Minibinder variants against a bacterial NusG-like protein

The target was a bacterial protein containing a NusG-like N-terminal domain. Its binding site spanned several strands, their neighbouring loops and a little helix, mixing nonpolar side chains with charged ones, notably arginines.

Target sequence: MSGQITKHADMAEKFWFALYTKPRNEFKAAKQLEAVDVEYYLPTIVKISQWSDRKKKINEPLLRGYIFIFSNEKERILSLEQQAIVRCICQRGRPARIPEWQIDNLKKMLQTNAEFHIKEGLIPGVKVKIKDGPFQGVIGIVQEAEVGKAIVVSIDLLNRSVIAHLPKGSLFEIVRDKQLDLVS

Starting design, a 66-residue minibinder: MKGLSKEEREERLKIVRRMQRAGFKIWKGIVDDVMAYGFTPEAEERTAALFAILEILDKEEEWLEQ

In silico complex, binder last:
């Protein structure tokens, strides 16, 4: 921790928000946000695409049509002025905040070399924290799969679940909803 | 590529780009619906279809521009 930030430096509190981008403009949005010094997160995956007679690795957005920003109100408005940004996601007429732990959770999950599957909708279940292996520290739902178990992580605001194979023998422990509030 | 004249490629590119622009308008409509009514099954289905179509159009555009 870099020490106490002065009162003036911290006056504008920042939160995570989700923005709709123009279709196929997620990387353009990231570049535009970087150019105006707005902190962003664009989750991506690498896919092998075989089109016609060749294979190539393609870096694609995990969540097509979305980008996340960590911003105060001034920066959020600046983000909406970017050509590739369409709208900020709102709830009850206000910009909807994403709990920081969900963003951090997704970042931890995607740091692995696992194969990820996206599902529309949220998958119910008891939340656990993975204690070892490549998904160590990830909070999600463990499901039975055809081969072994799967770890499921969500971004609740987007109604999306991210699913990966959980390595055999992974250790995990149940996390109560109260503990999630403390992490946020 | 060798199967198409320059004029044929240019005409196909115009059609692809017209479709892409129509896709942008459709996306804005879907976004408006989700903002107003939430992630309905209809909105999710239209989103999946739109992005599938746009992916095909992007690949066609790339091929025609080679």
């Amino acid at each position: 921790m870099s020490g106490q930030i002065t009162k003036h430096a911290d006056m504008a509190e920042k939160f995570w928000f989700a923005l709709y981008t123009k279709p196929r403009n997620e990387f353009k949005a990231a570049k535009q946000l970087e150019a105006v010094d707005v902190e962003y997160y664009l989750p991506t995956i690498v896919k092998i695409s075989q089109w016609s007679d060749r294979k190539k690795k393609i870096n694609e957005p995990l969540l097509r049509g979305y980008i996340f920003i960590f911003s105060n109100e001034k920066e959020r408005i600046l983000s909406l002025e970017q050509q590739a940004i369409v709208r900020c996601i709102c709830q009850r007429g206000r910009p909807a905040r994403i709990p920081e732990w969900q963003i951090d959770n997704l970042k931890k999950m995607l740091q692995t070399n696992a194969e990820f599957h996206i599902k529309e909708g949220l998958i119910p279940g008891v939340k656990v924290k993975i204690k070892d292996g490549p998904f160590q520290g990830v909070i999600g739902i463990v499901q039975e799969a055809e081969v072994g178990k799967a770890i499921v992580v969500s971004i609740d605001l987007l109604n999306r679940s991210v699913i990966a194979h959980l390595p055999k023998g992974s250790l995990f422990e149940i996390v109560r909803d109260k503990q999630l509030d403390l992490v946020s | 590529m060798k199967g198409l004249s320059k004029e044929e490629r240019e005409e196909r590119l115009k059609i692809v780009r017209r479709m892409q622009r129509a896709g942008f308008k459709i996306w804005k409509g879907i976004v408006d619906d989700v903002m107003a009514y939430g992630f309905t099954p209809e909105a999710e289905e239209r989103t999946a279809a739109l992005f599938a179509i746009l992916e095909i159009l992007d690949k066609e555009e790339e091929w025609l521009e080679q």

The binder faced the site with two helices and a loop. Helix 1 lay against target Tyr20 to Pro23 and Arg87, Ile89 and Cys90, while the loop reached target Leu158 and Asn159. Helix 2 ran from target Glu120 and Arg160 past Arg64, Pro23 and Arg24 to Trp51.

Binding was never measured, and every structure and outcome here came from computational prediction. Each step added mutations to the current lead, meaning the best design up to that point, and was judged against it.

1. F24G with F39Y greatly weakened predicted binding. In the starting design, binder Phe24 in helix 1 rested on target Pro23, and binder Phe39 in the loop lay against target Leu158 and Asn159. The variant could not be placed reliably on the target. Glycine may have loosened the helix, or the added hydroxyl may have fitted poorly at the loop contact. The starting design remained the current lead.

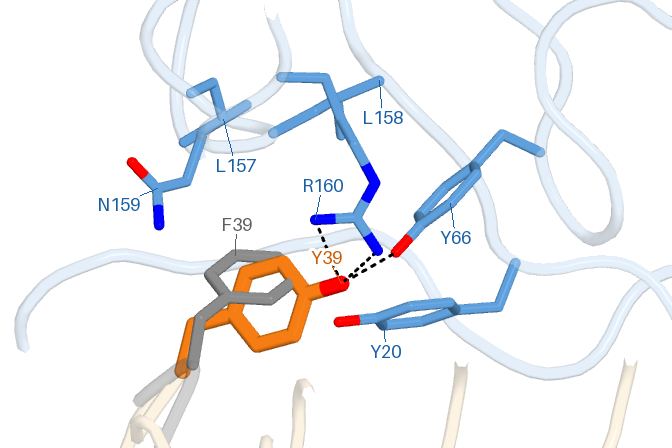
F39Y, with the old side chain in gray, the new one in orange and target Tyr20, Tyr66 and Leu157 to Arg160 in blue. Only one of the repeated predictions is pictured each time, with dashes for its possible hydrogen bonds; the discussion ignores those that don't recur across predictions.

2. Once the binder acquired F24E and E55D, the complex was predicted to be more stable. Binder Glu24 still leaned on target Pro23, so that contact did not require a ring. In helix 2, binder Glu55 had only grazed target Arg64, whereas Asp55 formed a salt bridge with it. The shorter acid probably held its charge in a better place, although either mutation could have supplied the gain. Both were carried forward.

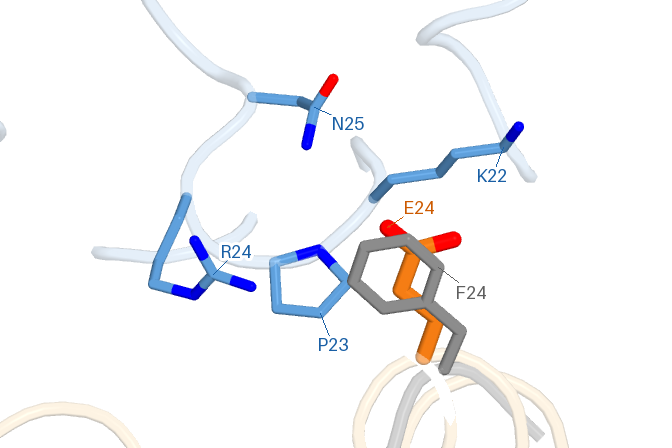
F24E beside target Lys22, Pro23, Arg24 and Asn25.

3. With V31E and F39L in place, predicted binding was much weaker than for the current lead. Binder Val31 in helix 1 had nestled against target Tyr20 and Arg87, and Phe39 against target Leu158 and Asn159. No dependable arrangement emerged for the variant. Partly burying a glutamate may have cost more than the nearby arginine could repay, and leucine may have covered less surface than the ring. Neither was kept.

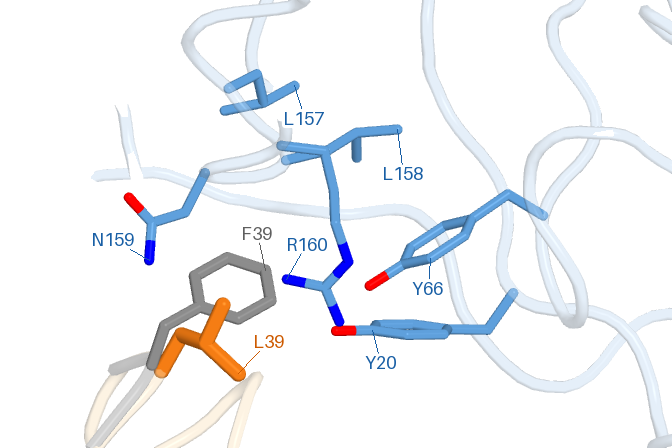
F39L, laid onto the earlier design's pose, near target Tyr20, Tyr66 and Leu157 to Arg160.

4. The D55H and E62T variant, modelled with the target, appeared to be a far weaker binder and was dropped. Binder Asp55 had paired with target Arg64, but His55 made no lasting contact. Binder position 62, late in helix 2, had no steady partner before or after. The lost salt bridge was therefore the likelier cause, since histidine offers an arginine no negative charge.

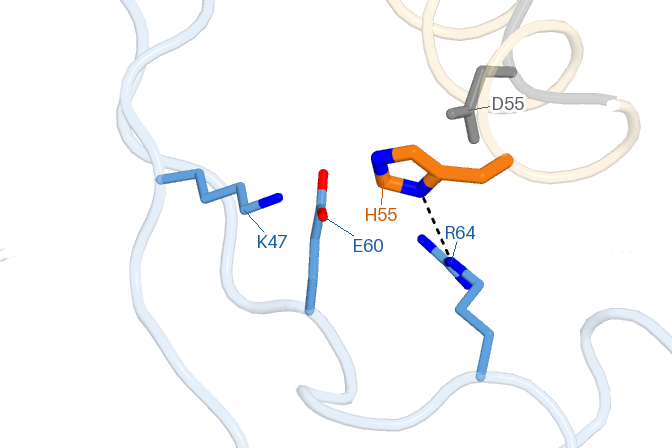
D55H with target Lys47, Glu60 and Arg64.

5. Q20E with E44Q sharply reduced predicted binding, and the pair was set aside. Binder Gln20 in helix 1 had touched target Arg24. Binder Glu44 in helix 2 had formed a salt bridge with target Arg160 while lying against the like-charged target Glu120. Glutamine would remove both that attraction and that repulsion, and with the variant's placement uncertain, the contacts did not explain the loss.

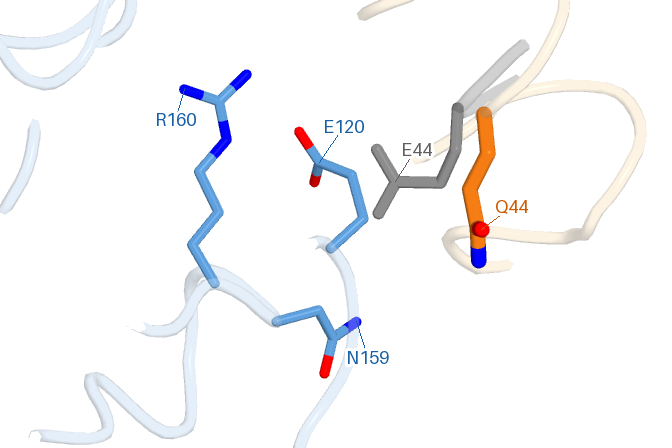
E44Q with target Glu120, Asn159 and Arg160.

6. When the binder took on W27E and E62Y, the computed complex was far less stable. Binder Trp27 in helix 1 had fitted among target Tyr20, Lys22, Pro23 and Gly65 and hydrogen-bonded to the backbone of target Thr21. The variant found no convincing position. Glutamate has neither the broad ring nor its hydrogen-bond donor, and binder Glu62 had no steady contact to lose, so W27E was the more plausible cause. The current lead stood.

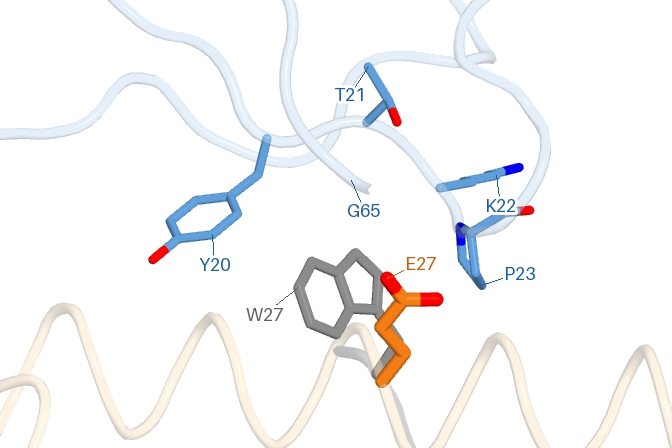
W27E, overlaid on the earlier design's pose, among target Tyr20 to Pro23 and Gly65.

7. With E24R and E44Q in place, modelled binding fell far below that of the current lead, and both were discarded. Binder Glu24 had rested on target Pro23, and Glu44 had paired with target Arg160; the new contacts could not be trusted. An arginine near target Lys22 and Arg24 may have been repelled. E44Q was shared with step 5, but was never tested alone.

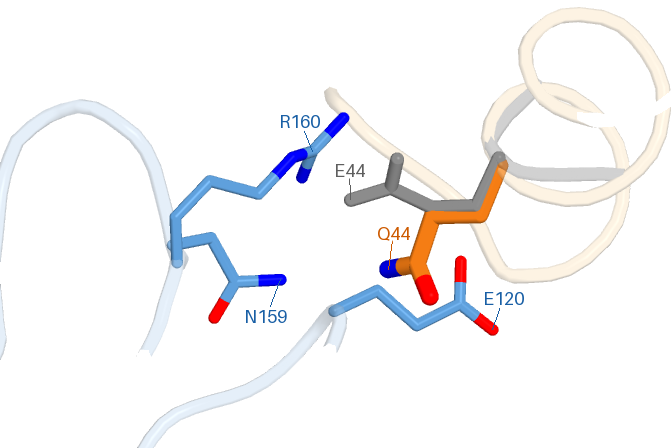
E44Q, laid onto the earlier design's pose, beside target Glu120, Asn159 and Arg160.

8. The V31I and F51I variant seemed a much weaker binder when modelled, and went no further. Binder Phe51 in helix 2 had lain against target Pro23 and Arg64, and Val31 against target Tyr20 and Arg87. Both positions stayed nonpolar, yet no clear binding mode remained. Shape probably mattered, as isoleucine is bulkier than valine and lacks the flat face of phenylalanine.

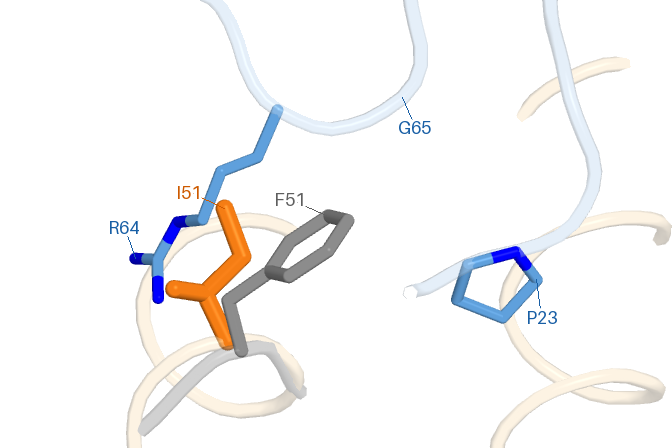
F51I, overlaid on the earlier design's pose, with target Pro23, Arg64 and Gly65.

9. F51N with E62L greatly weakened predicted binding and was not kept. Where binder Phe51 had covered target Pro23 and Arg64, Asn51 only brushed the arginine. Binder Leu62 gained a glancing contact with target Ile58, and binder Trp63 settled against target Trp51. These additions apparently could not replace the ring, a good partner for both proline and arginine.

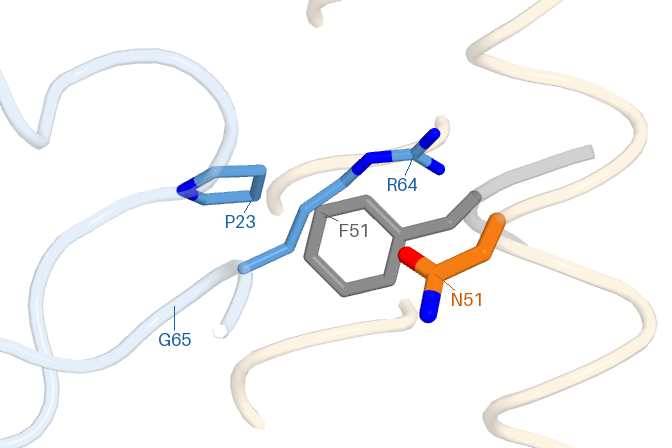
F51N with target Pro23, Arg64 and Gly65.

10. Once the binder carried F51N and L54F, the complex was expected to be far less stable. Binder Phe51 and Leu54, a turn apart in helix 2, had both pressed on target Pro23. The variant had no reliable fit, which suggested that a ring at position 54 could not stand in for the one at 51. The current lead was unchanged.

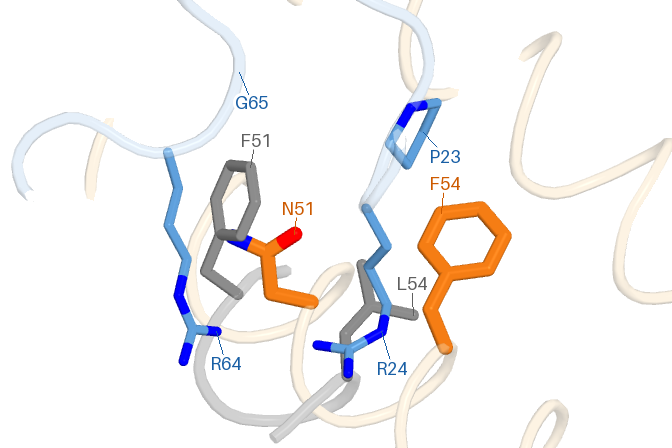
F51N and L54F with target Pro23, Arg24, Arg64 and Gly65.

11. With V31F and F39Y in place, predicted binding was far weaker than for the current lead, and neither was retained. The variant's position on the target was unresolved. Phenylalanine may have crowded the space binder Val31 had filled beside target Tyr20 and Arg87. As in step 1, tyrosine may also have disturbed the loop's contact with target Leu158 and Asn159.

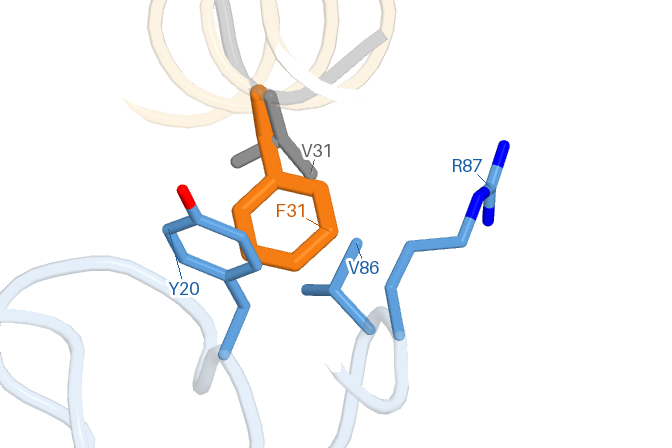
V31F, laid onto the earlier design's pose, near target Tyr20, Val86 and Arg87.

12. The F39I and F51D variant, modelled in the complex, looked much weaker and was dropped. It lost the binder rings that had met target Leu158 and Asn159 in one patch and Pro23 and Arg64 in another, and it could not be placed with confidence. Any attraction between aspartate and the arginine was presumably too small to offset the lost packing.

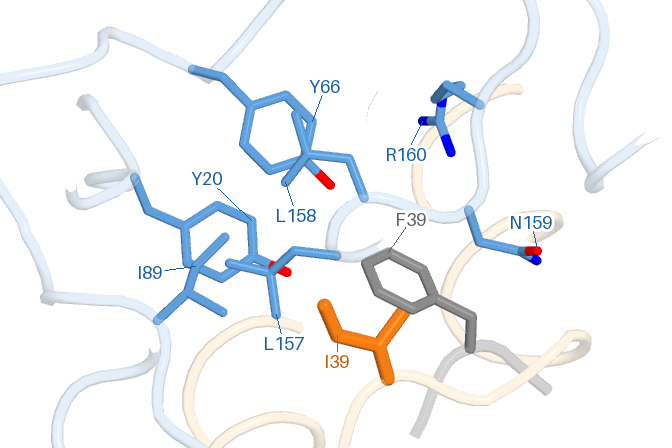
F39I among target Tyr20, Tyr66, Ile89 and Leu157 to Arg160.

13. E44L with K59M severely weakened computed binding, leaving the current lead as it was. Binder Glu44 had sat against target Glu120 and Arg160, while Lys59, further along helix 2, had just reached target Trp51. Leucine may have suited those charged neighbours poorly, but the variant gave no dependable contacts with which to separate the mutations.

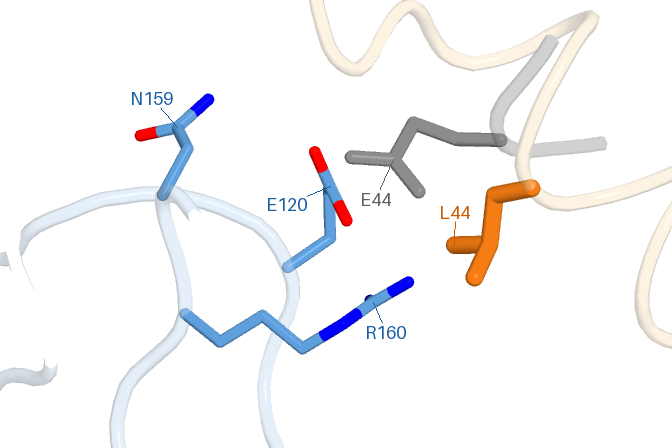
E44L with target Glu120, Asn159 and Arg160.

14. When the binder acquired M35Q and E44Y, the complex was predicted to be about as stable as before, and the pair was not adopted. Binder Met35 in helix 1 had touched target Tyr20, Ile89 and Cys90. Gln35 lay against target Tyr20, Arg87 and Ile89 and hydrogen-bonded to Tyr20 and the Cys90 backbone. Binder Tyr44 rested on target Glu120 and Arg160 without the former repulsion or salt bridge, and binder Phe39 gained contact with target Tyr66. The salt bridge was thus dispensable here, perhaps because the new contacts balanced its loss.

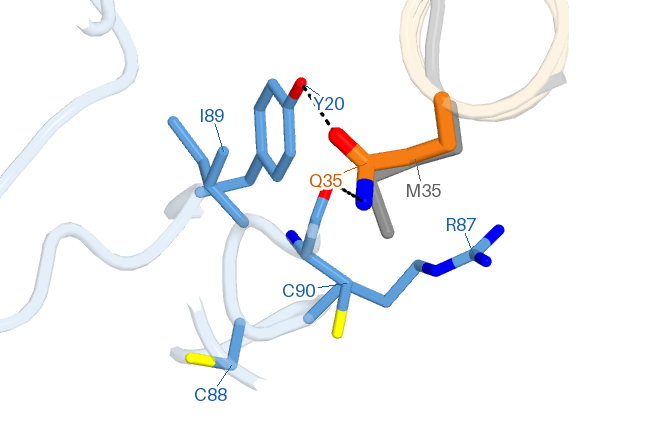
M35Q with target Tyr20 and Arg87 to Cys90.

15. With D58A and E60L in place, predicted binding was stronger than for the current lead. In helix 2, binder Asp58 had formed a salt bridge with target Arg24, whereas Ala58 simply lay against it. Binder Asp55 now paired with target Arg24 as well as Arg64, and binder Glu24 gained a salt bridge to target Lys22. Binder position 60 had no lasting contact in either form. Alanine may have steadied the helix and freed the arginine for a new partner, though its effect was not isolated. Both mutations were carried forward.

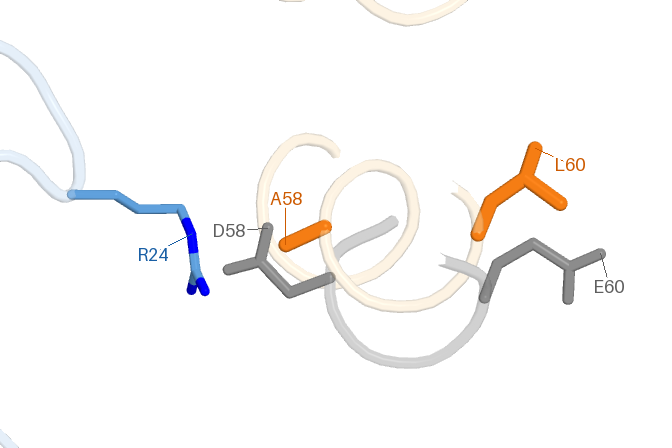
D58A and E60L with target Arg24.

16. The D55P and A58L variant, modelled with the target, seemed a far weaker binder and was discarded. Binder Asp55 had bridged target Arg24 and Arg64, with Ala58 tucked against the former. No trustworthy arrangement remained. Proline removed the charge and probably distorted helix 2, while leucine may have been too bulky.

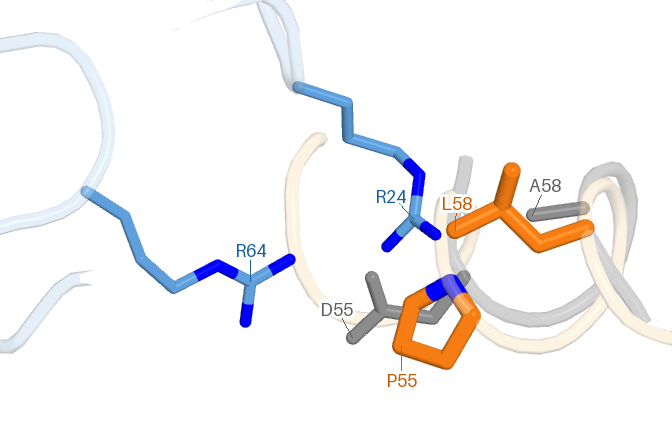
D55P and A58L, overlaid on the earlier design's pose, with target Arg24 and Arg64.

17. K28E with F51V greatly weakened predicted binding, and neither was kept. Binder Lys28 in helix 1 had only skimmed target Val86, whereas Phe51 had lain against target Pro23 and Arg64. The variant's placement was uncertain, but losing the ring was the likelier cause, in line with steps 8, 9, 10 and 12.

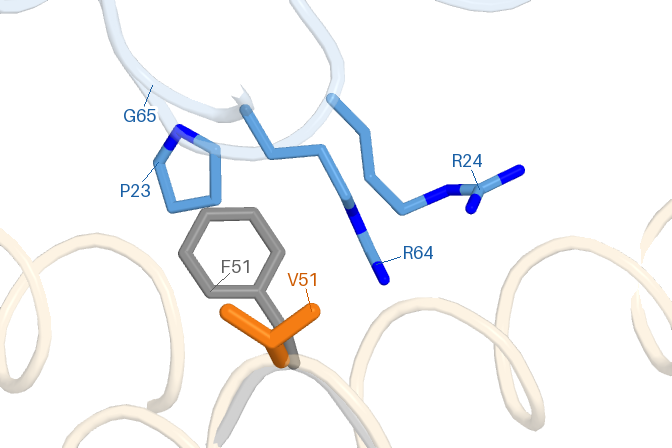
F51V, laid onto the earlier design's pose, near target Pro23, Arg24, Arg64 and Gly65.

The best design overall came from step 15 and carried F24E, E55D, D58A and E60L. It was predicted to bind far better than the starting design, with a confidently modelled interface.

Final sequence: MKGLSKEEREERLKIVRRMQRAGEKIWKGIVDDVMAYGFTPEAEERTAALFAILDILAKLEEWLEQ

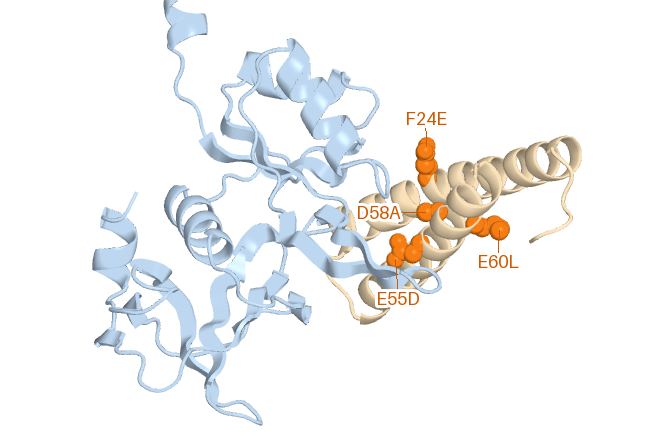
The whole final complex, with the target in pale blue, the binder in pale orange and side chains that differ from the start as orange spheres.

The predictions favored a largely aromatic and nonpolar centre. Binder Trp27, Phe51 and Leu54 gathered around target Pro23, with the tryptophan also hydrogen-bonded to the target backbone. Compact binder Val31 sat at target Tyr20 and Arg87, and binder Phe39 at target Leu158 and Asn159. Around these, the predictions favored acids facing the target's basic residues: binder Glu24 at target Lys22, Asp55 at target Arg24 and Arg64, and Asp32, which was never varied, at target Arg87. A small alanine sufficed at binder position 58. Binder positions 35 and 44 did about equally well as methionine with glutamate or as glutamine with tyrosine.

The predictions disfavored every variant that replaced binder Trp27, Val31, Phe39, Phe51 or Asp55, even where the replacement was conservative. They also disfavored those with glycine or arginine at position 24, or glutamine or leucine at 44. Because mutations always came in pairs, each preference at a single position remained an inference.